Our target is the UPF0235 protein NMYAN_140022, from Pseudomonadota, and our binder is an antibody Fv. Every structure and outcome we discuss comes from computation, and none has been checked by experiment.

Here is the target: MSWYRIDQNDNLILTLYIQPGARHTEPAGLHGNALKIRLSASPIEGRANKALLKFLAERFQVPLCQVSIKQGEHSRRKIVEILHPAVAPQALLAERSS

And here is the starting design: VH: QVQLVQSGAEVKKPGASVKVSCKASGYTFTHYALEWVRQAPRQGLEWMGEIVPAYGKERLNQKFKDRVTMTRDTSTSTVYMELSSLRSEDTAVYYCARFSLRLGHRYWGQGTLVTVSS VL: DIVMTQTPLSLSVTPGQPASISCRSSQSLLYEGYPKFLYWYLHKPGQPPQLLIYEYSNRVSGVPDRFSGSGSGTDFTLKISRVEAEDVGVYYCMQRTATSITFGGGTKVEIK

This is the structural model for those sequences.
Amino acid sequence: MSWYRIDQNDNLILTLYIQPGARHTEPAGLHGNALKIRLSASPIEGRANKALLKFLAERFQVPLCQVSIKQGEHSRRKIVEILHPAVAPQALLAERSS
Amino acid sequence: QVQLVQSGAEVKKPGASVKVSCKASGYTFTHYALEWVRQAPRQGLEWMGEIVPAYGKERLNQKFKDRVTMTRDTSTSTVYMELSSLRSEDTAVYYCARFSLRLGHRYWGQGTLVTVSS
Amino acid sequence: DIVMTQTPLSLSVTPGQPASISCRSSQSLLYEGYPKFLYWYLHKPGQPPQLLIYEYSNRVSGVPDRFSGSGSGTDFTLKISRVEAEDVGVYYCMQRTATSITFGGGTKVEIK
Repeated sequence: MSWYRIDQNDNLILTLYIQPGARHTEPAGLHGNALKIRLSASPIEGRANKALLKFLAERFQVPLCQVSIKQGEHSRRKIVEILHPAVAPQALLAERSS
Repeated sequence: QVQLVQSGAEVKKPGASVKVSCKASGYTFTHYALEWVRQAPRQGLEWMGEIVPAYGKERLNQKFKDRVTMTRDTSTSTVYMELSSLRSEDTAVYYCARFSLRLGHRYWGQGTLVTVSS
Repeated sequence: DIVMTQTPLSLSVTPGQPASISCRSSQSLLYEGYPKFLYWYLHKPGQPPQLLIYEYSNRVSGVPDRFSGSGSGTDFTLKISRVEAEDVGVYYCMQRTATSITFGGGTKVEIK
């Protein structure tokens, strides 16, 4: 199972495993069928979720309102939806490609 | 229905600049990237870059990064591409196109001919 | 940067006969099982380019089933099972990375 899919409406669906409290926000390999992301944010749930959504919005160059957690709001494992991104999912790995 | 309408043809001299507009309608302008693709006579399609209107941030083909600026005006749903230091090799039809990951460039503007001549 | 190389540069085809266009990428377009971001376009004279195939093998709605795409990590093929007069134009493959888009050089298809 891939950590991402593109649905019939051109929405990107991500399966993520989130580790808050990191010094820098960065991808950190796979955790099962999820992409692990170390997140530079307080481990306080509301702050971590806000930081995650902001990070994804910036990386995929979409308005924040186009990024939402669909499942796992209170969990390290999250399903995140990004509406109509132009940028490919490899953007989460951009340190290697840009 | 989605429409992309571009500004009219232009004739320029070498060393000048040209600014081509692309007005979008029929969808939420800030939700999709707009891309610029050109075709010189007897040449293939060449990607110049893209702009995401919500952020106003451009991503450019490295070949053009020093000569191309892309901007947008969200109040008029219009994207602009400006190419500076024009050369005869820049004579081409310039297209704007809306991009999505699943369907690529589904919607295209009508094209704008830019002629660079002495 | 990924280079997309198309062959042949041109084809002259008798109506009703098949045509085959090849596109090779300088790097694999697969990444950890990601869907392939390879597209095929037809550019007819006097018109903007039109999308034919997305995700290397899927036809856009309204594209005739005589068009088919196939391929693997670096080698992709567009086939036209029976070329018709309306199929004349220049065909391009295209790929997308996180940072760039690259078109192939084009294949001109003509009717004999």

We number each chain sequentially, without an antibody numbering scheme. At the center of the interface, heavy L101 in CDR-H3 nestles between target I6 and the stretch from P85 to A88. Its neighbors, heavy S100 and R102, both hydrogen-bond to target D10. On one side, CDR-H1 meets target Q66 and H84, and CDR-H2 covers the target's Q61 to P63 loop. On the other, light Y31, F37 and A98 gather around the target helix that begins at P89. Each variant is built from, and compared with, the best design so far, which we call the parent.

## Variant 1: heavy A54 and S100

We begin with heavy A54→I and heavy S100→N. The alanine rests against target P63, and the serine hydrogen-bonds to target D10.

This variant is predicted to bind much more weakly, so we keep the parent. It cannot be placed reliably on the target. Both mutations add bulk, so crowding is plausible, but we cannot assign it to either site.

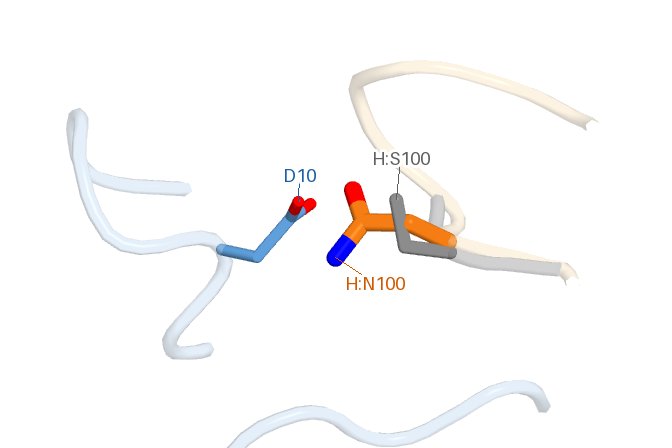
Heavy S100→N near target D10, with the variant overlaid on the parent's pose; in close-ups, the old side chain is gray, the new one orange and target residues blue. Throughout, dashed lines are the polar contacts of just the one model drawn; only those that persist from model to model count as bonds in the text.

## Variant 2: heavy L101 and light Y31

Next come heavy L101→H and light Y31→H. The leucine contacts target I6 and P85 through A88, while the tyrosine lies against target Q90 and L93.

Predicted binding is sharply reduced, and no dependable arrangement of the complex emerges. A polar imidazole probably suits the leucine's nonpolar surroundings poorly, although losing the tyrosine may also contribute.

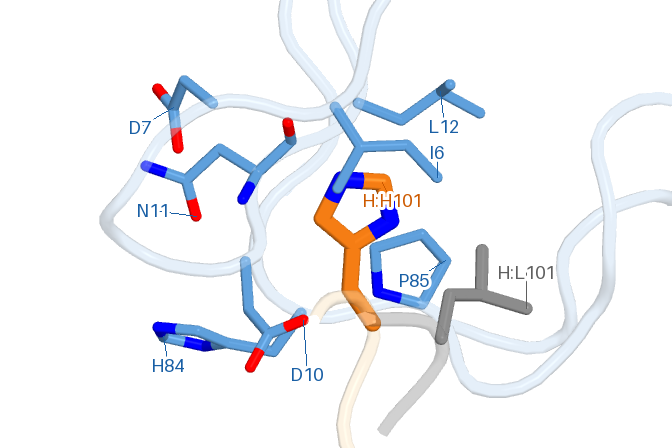
Heavy L101→H, overlaid on the parent's pose, among target I6, D10, H84 and P85.

## Variant 3: heavy S100

Now we have a single mutation, heavy S100→F, at the serine that bonds to target D10.

It is expected to reduce affinity, and the binder's position becomes uncertain. Phenylalanine has no hydroxyl to offer a carboxylate, so the likely costs are a lost hydrogen bond and a large ring to accommodate.

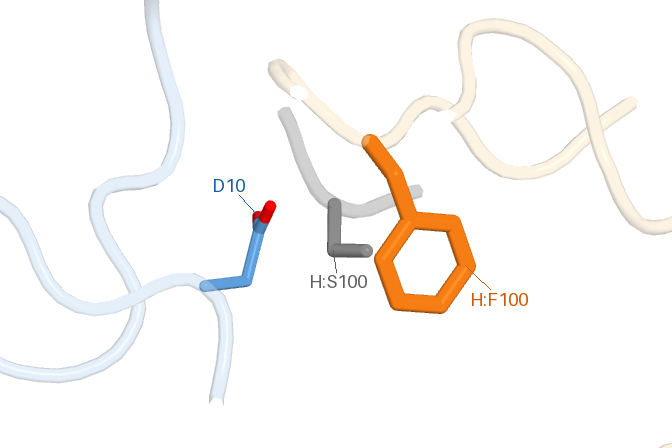
Heavy S100→F beside target D10.

## Variant 4: heavy Y55 and light Y34

Here heavy Y55→K is paired with light Y34→I. The heavy tyrosine covers target Q61 and V62 and hydrogen-bonds to the V62 backbone. The light tyrosine only grazes target S2.

Predicted binding is essentially unchanged, and the parent stays. The lysine merely skims target A57, E58, Q61 and V62, while the isoleucine settles against target W3 and Q90. A loss on one side may offset a gain on the other, or neither may matter much.

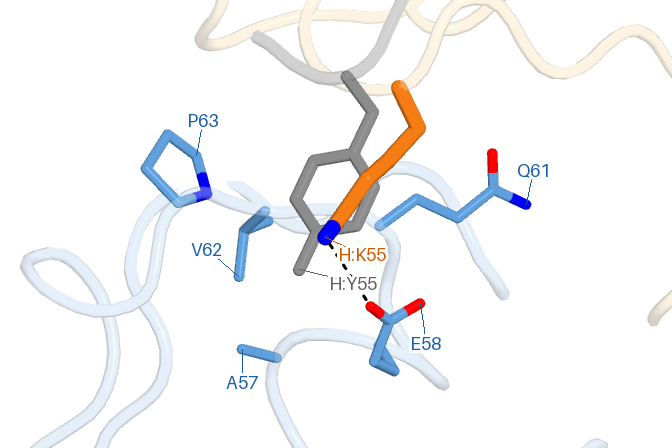
Heavy Y55→K with target A57, E58, Q61, V62 and P63.

## Variant 5: light F37

Light F37→T replaces a CDR-L1 ring that lies against target I6, A88 and P89.

The mutation is computed to be roughly neutral and is not carried forward. Threonine keeps only glancing contact with target A88 and Q90. We might expect a penalty for that lost packing, so the contacts do not explain this result.

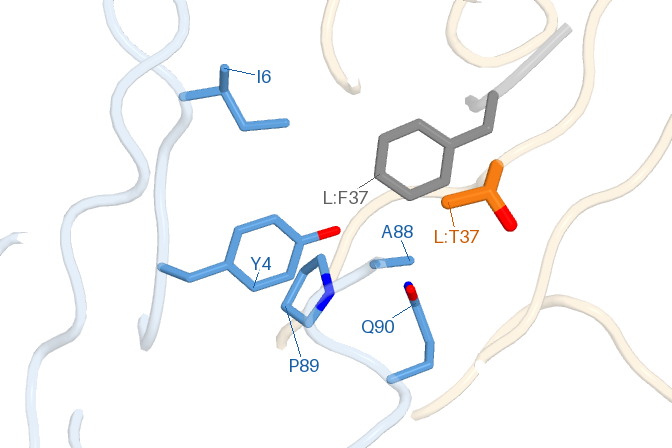
Light F37→T with target Y4, I6, A88, P89 and Q90.

## Variant 6: light R96

In CDR-L3, light R96→D reverses the charge of a residue that just brushes target A86.

The variant is predicted to bind far more weakly, with no trustworthy placement on the target. So faint a contact hardly accounts for that. Perhaps the arginine supports the neighboring loops, or perhaps a negative charge is unwelcome near the target's backbone carbonyls.

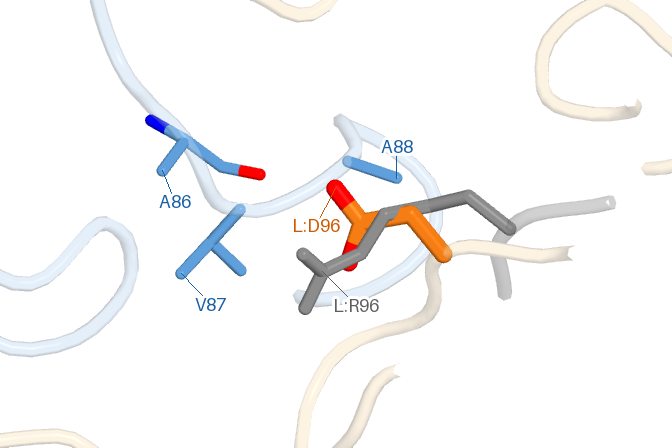
Light R96→D facing target A86, V87 and A88.

## Variant 7: light F37

Light F37→Y adds a hydroxyl to the ring that meets target I6, A88 and P89.

This is computed to be strongly unfavorable, and the complex is too uncertain to inspect. Since threonine is tolerated here, polarity alone is an unlikely cause. More probably, a hydroxyl at the tip of a long, rigid side chain lands where it has no room or no partner.

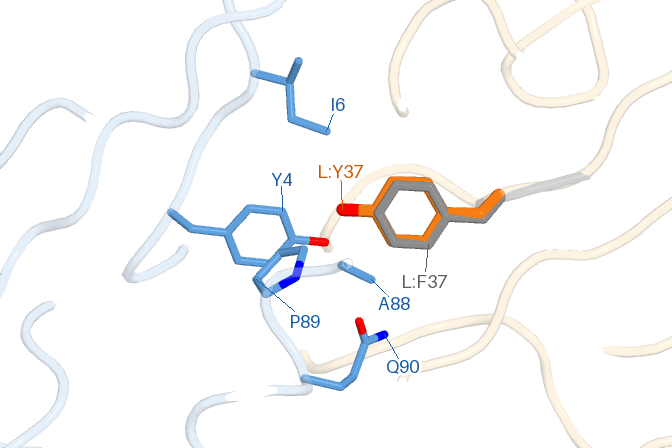
Light F37→Y, overlaid on the parent's pose, near target Y4, I6, A88, P89 and Q90.

## Variant 8: heavy R102

Back in CDR-H3, consider heavy R102→Q. The arginine lies along target I6 and Q8 and hydrogen-bonds to the backbone of target D7, while its own backbone bonds to target D10.

The mutation is expected to reduce affinity greatly. We get no reliable view of the glutamine's contacts, but it is shorter and uncharged. Beside the acidic target residues D7 and D10, both reach and positive charge may count.

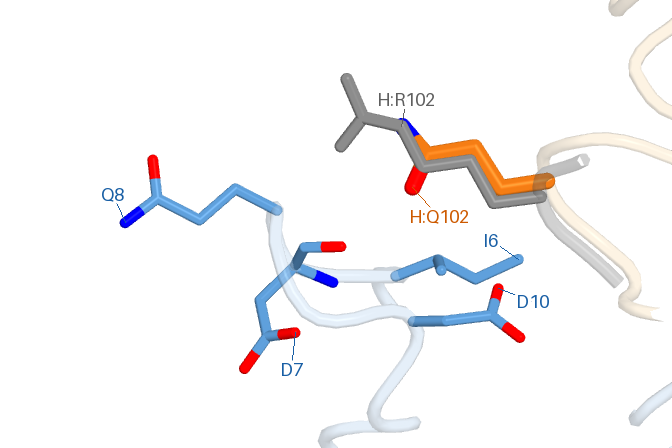
Heavy R102→Q with target I6, D7, Q8 and D10.

## Variant 9: heavy S100 and R102

Heavy S100→R and heavy R102→S make two residues trade places. Both originals bond to target D10, and the arginine also reaches target I6, D7 and Q8.

Predicted binding is reduced, and the docking is left in doubt. The loop's net charge is the same, which suggests that it matters exactly where each side chain sits.

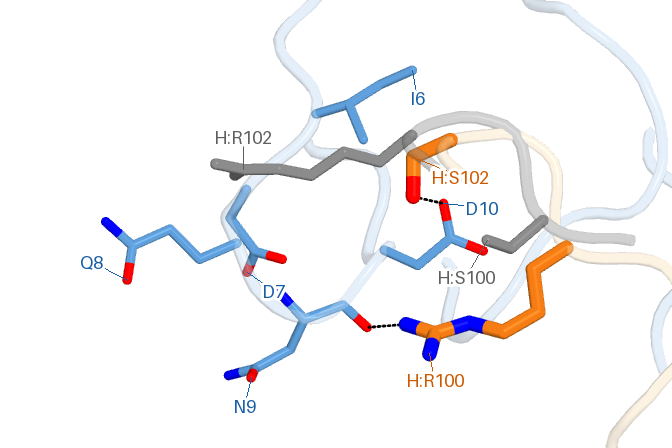
Heavy S100→R and R102→S along target I6 through D10.

## Variant 10: heavy R59 and L101

This variant combines heavy R59→S with heavy L101→M. The arginine makes faint contact with target Q61 and V87, and the leucine occupies the patch formed by target I6 and P85 through A88.

Together they are computed to be unfavorable, leaving no well-defined interface. Methionine is still hydrophobic but may fit less snugly than branched leucine. The missing arginine could equally be responsible.

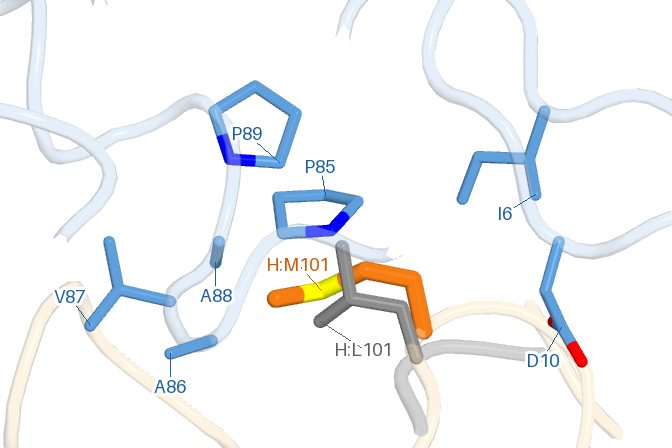
Heavy L101→M among target I6, D10 and P85 through P89.

## Variant 11: heavy L101 and light T99

Heavy L101→W changes that same central leucine, and light T99→N changes a threonine resting on target S98, at the end of the chain.

The pair is predicted to bind more weakly, and its placement is unclear. Tryptophan may be too large for the site. Every leucine replacement we have seen fits a preference for its size and shape, though each comes with a second mutation.

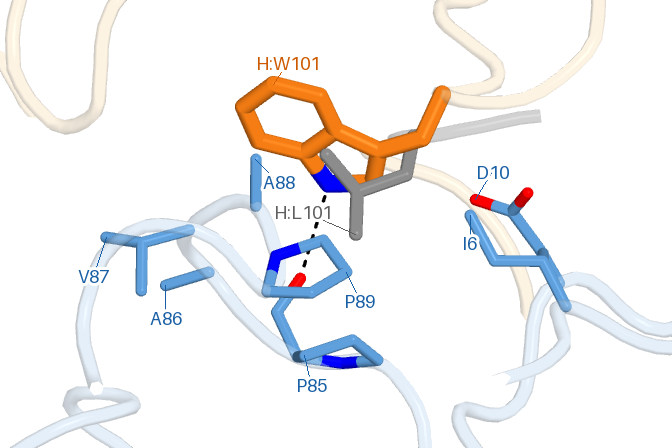
Heavy L101→W among target I6, D10 and P85 through P89.

## Variant 12: light E32 and T97

We turn to light E32→Y and light T97→S. The glutamate sits at the fringe of target S2, W3 and L30, and the threonine grazes target A88.

Predicted binding stays about level, so the starting design remains the parent. The tyrosine now lies against target W3, L30 and L93, while the serine keeps the same marginal contact. Why the added packing brings no clear gain is not evident from the contacts.

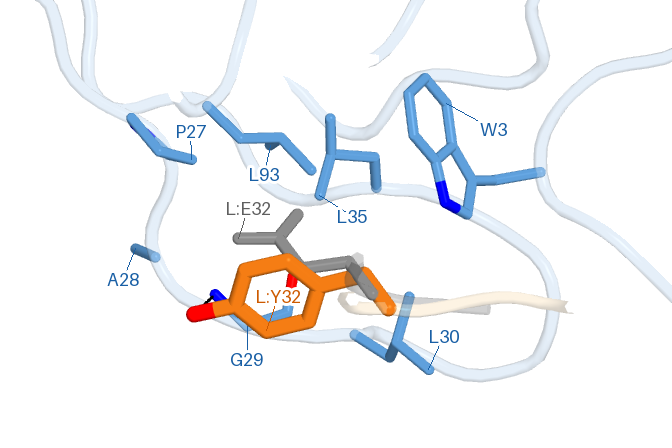
Light E32→Y, with the parent overlaid on the new pose, near target W3, L30, L35 and L93.

## Variant 13: heavy Y32 and V52

Now take heavy Y32→R with heavy V52→T. The tyrosine, in CDR-H1, leans on target H84 and hydrogen-bonds to it. The valine, in CDR-H2, contacts target Q61.

This variant is predicted to bind more tightly, and it becomes the parent. The arginine preserves both interactions with target H84 and adds a salt bridge to target D10, while the threonine has only slight contact with target Q61. The salt bridge is an appealing explanation, but this pair does not separate the two mutations.

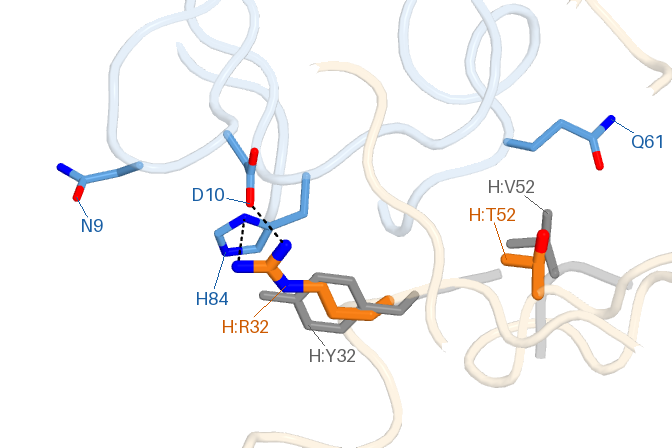
Heavy Y32→R and V52→T with target N9, D10, Q61 and H84.

## Variant 14: heavy A54 and light F37

On that parent come heavy A54→G and light F37→I. The alanine touches target P63, and the phenylalanine here contacts target I6, A88, P89 and Q90.

The combination is expected to enhance affinity, and both mutations are carried forward. Yet the glycine only skims target P63, and the isoleucine only skims target Q90. Heavy Y55 also loses its contact with target P63 and its bond to the target V62 backbone. In exchange, the heavy H31 backbone gains a hydrogen bond to target Q66. Glycine's small size and flexibility may let the heavy loops settle differently, but that is an inference.

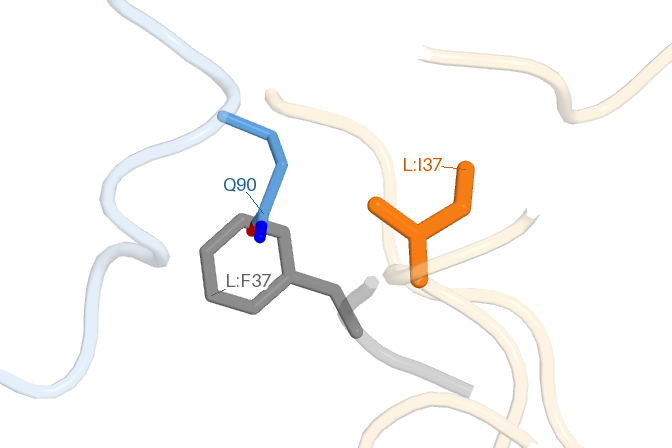
Light F37→I near target Q90, with the parent overlaid on the new pose.

## Variant 15: heavy R32 and light Y39

Heavy R32→H replaces the arginine that engages target D10 and H84. Alongside it, light Y39→F changes a residue with no consistent target contact.

Predicted binding is little changed, and we keep the parent. The histidine still rests on target H84, but the salt bridge and hydrogen bond are gone, and heavy R102 loses its packing with target Q8. Light F39 likewise finds no regular partner. This cautions us against treating that salt bridge as essential.

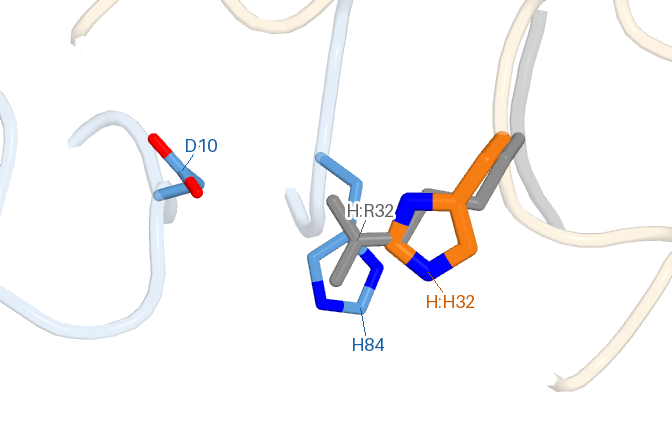
Heavy R32→H with target D10 and H84.

## Variant 16: light I37

Light I37→F puts the original ring back where isoleucine just reaches target Q90.

Predicted binding is improved, and we keep the mutation. The ring again meets target I6, A88 and P89, probably filling that nonpolar surface better. Light E32 gains a hydrogen bond to target S2, while packing is lost between heavy R102 and target Q8, and between light Y31 and target L93. This variant differs from variant 13 only by heavy A54→G, which points to the glycine as the helpful half of variant 14.

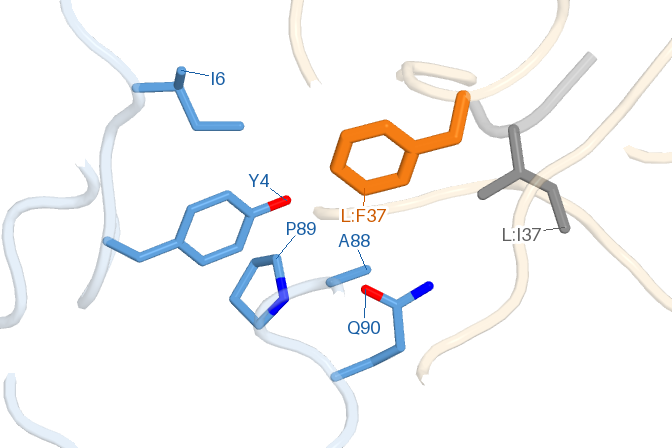
Light I37→F, with the parent overlaid on the new pose, beside target Y4, I6, A88, P89 and Q90.

## What this target wants

Variant 16 is the best design overall, and here is its sequence: VH: QVQLVQSGAEVKKPGASVKVSCKASGYTFTHRALEWVRQAPRQGLEWMGEITPGYGKERLNQKFKDRVTMTRDTSTSTVYMELSSLRSEDTAVYYCARFSLRLGHRYWGQGTLVTVSS VL: DIVMTQTPLSLSVTPGQPASISCRSSQSLLYEGYPKFLYWYLHKPGQPPQLLIYEYSNRVSGVPDRFSGSGSGTDFTLKISRVEAEDVGVYYCMQRTATSITFGGGTKVEIK

It carries heavy Y32→R, V52→T and A54→G, with the light chain as it began. Its interface is modelled with confidence, and it is predicted to bind much more tightly than the starting design.

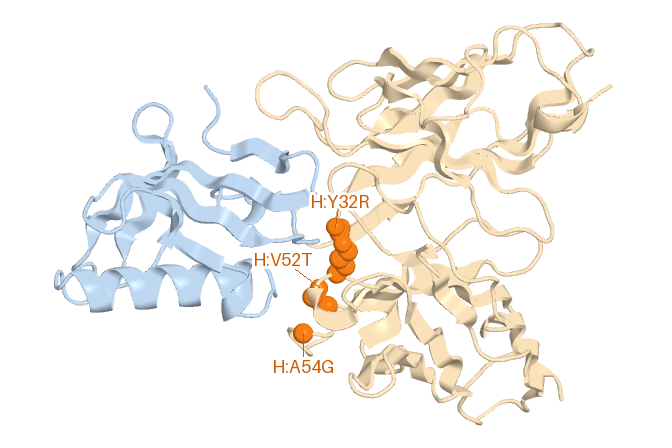
The whole final complex, with the target pale blue, the binder pale orange and the side chains that differ from the start as orange spheres.

At the center, the predictions favor a closely fitted nonpolar core: leucine at heavy 101 against target I6 and P85 through A88, with heavy F99 on target A86. Light 37 does best with phenylalanine, against target I6, A88 and P89, although threonine is about as good in the starting design.

Around that core, they favor hydrogen-bond donors and positive charge. A small hydroxyl at heavy 100 serves target D10. Arginine at heavy 32 spans target D10 and H84, with histidine apparently an acceptable substitute. Arginine is also preferred at light 96, which bonds to the target A86 backbone in the final complex, and at heavy 102, even though that residue is no longer among the main contacts. Opposite target P63, glycine is the favored residue at heavy 54.

The predictions argue against an acid at light 96, tyrosine at light 37, bulk at heavy 100 and removing the arginine at heavy 102. With less certainty, they argue against replacing heavy L101. Heavy 55 and light 32 and 34 appear more forgiving, but the variants that change them bring no clear gain in predicted binding.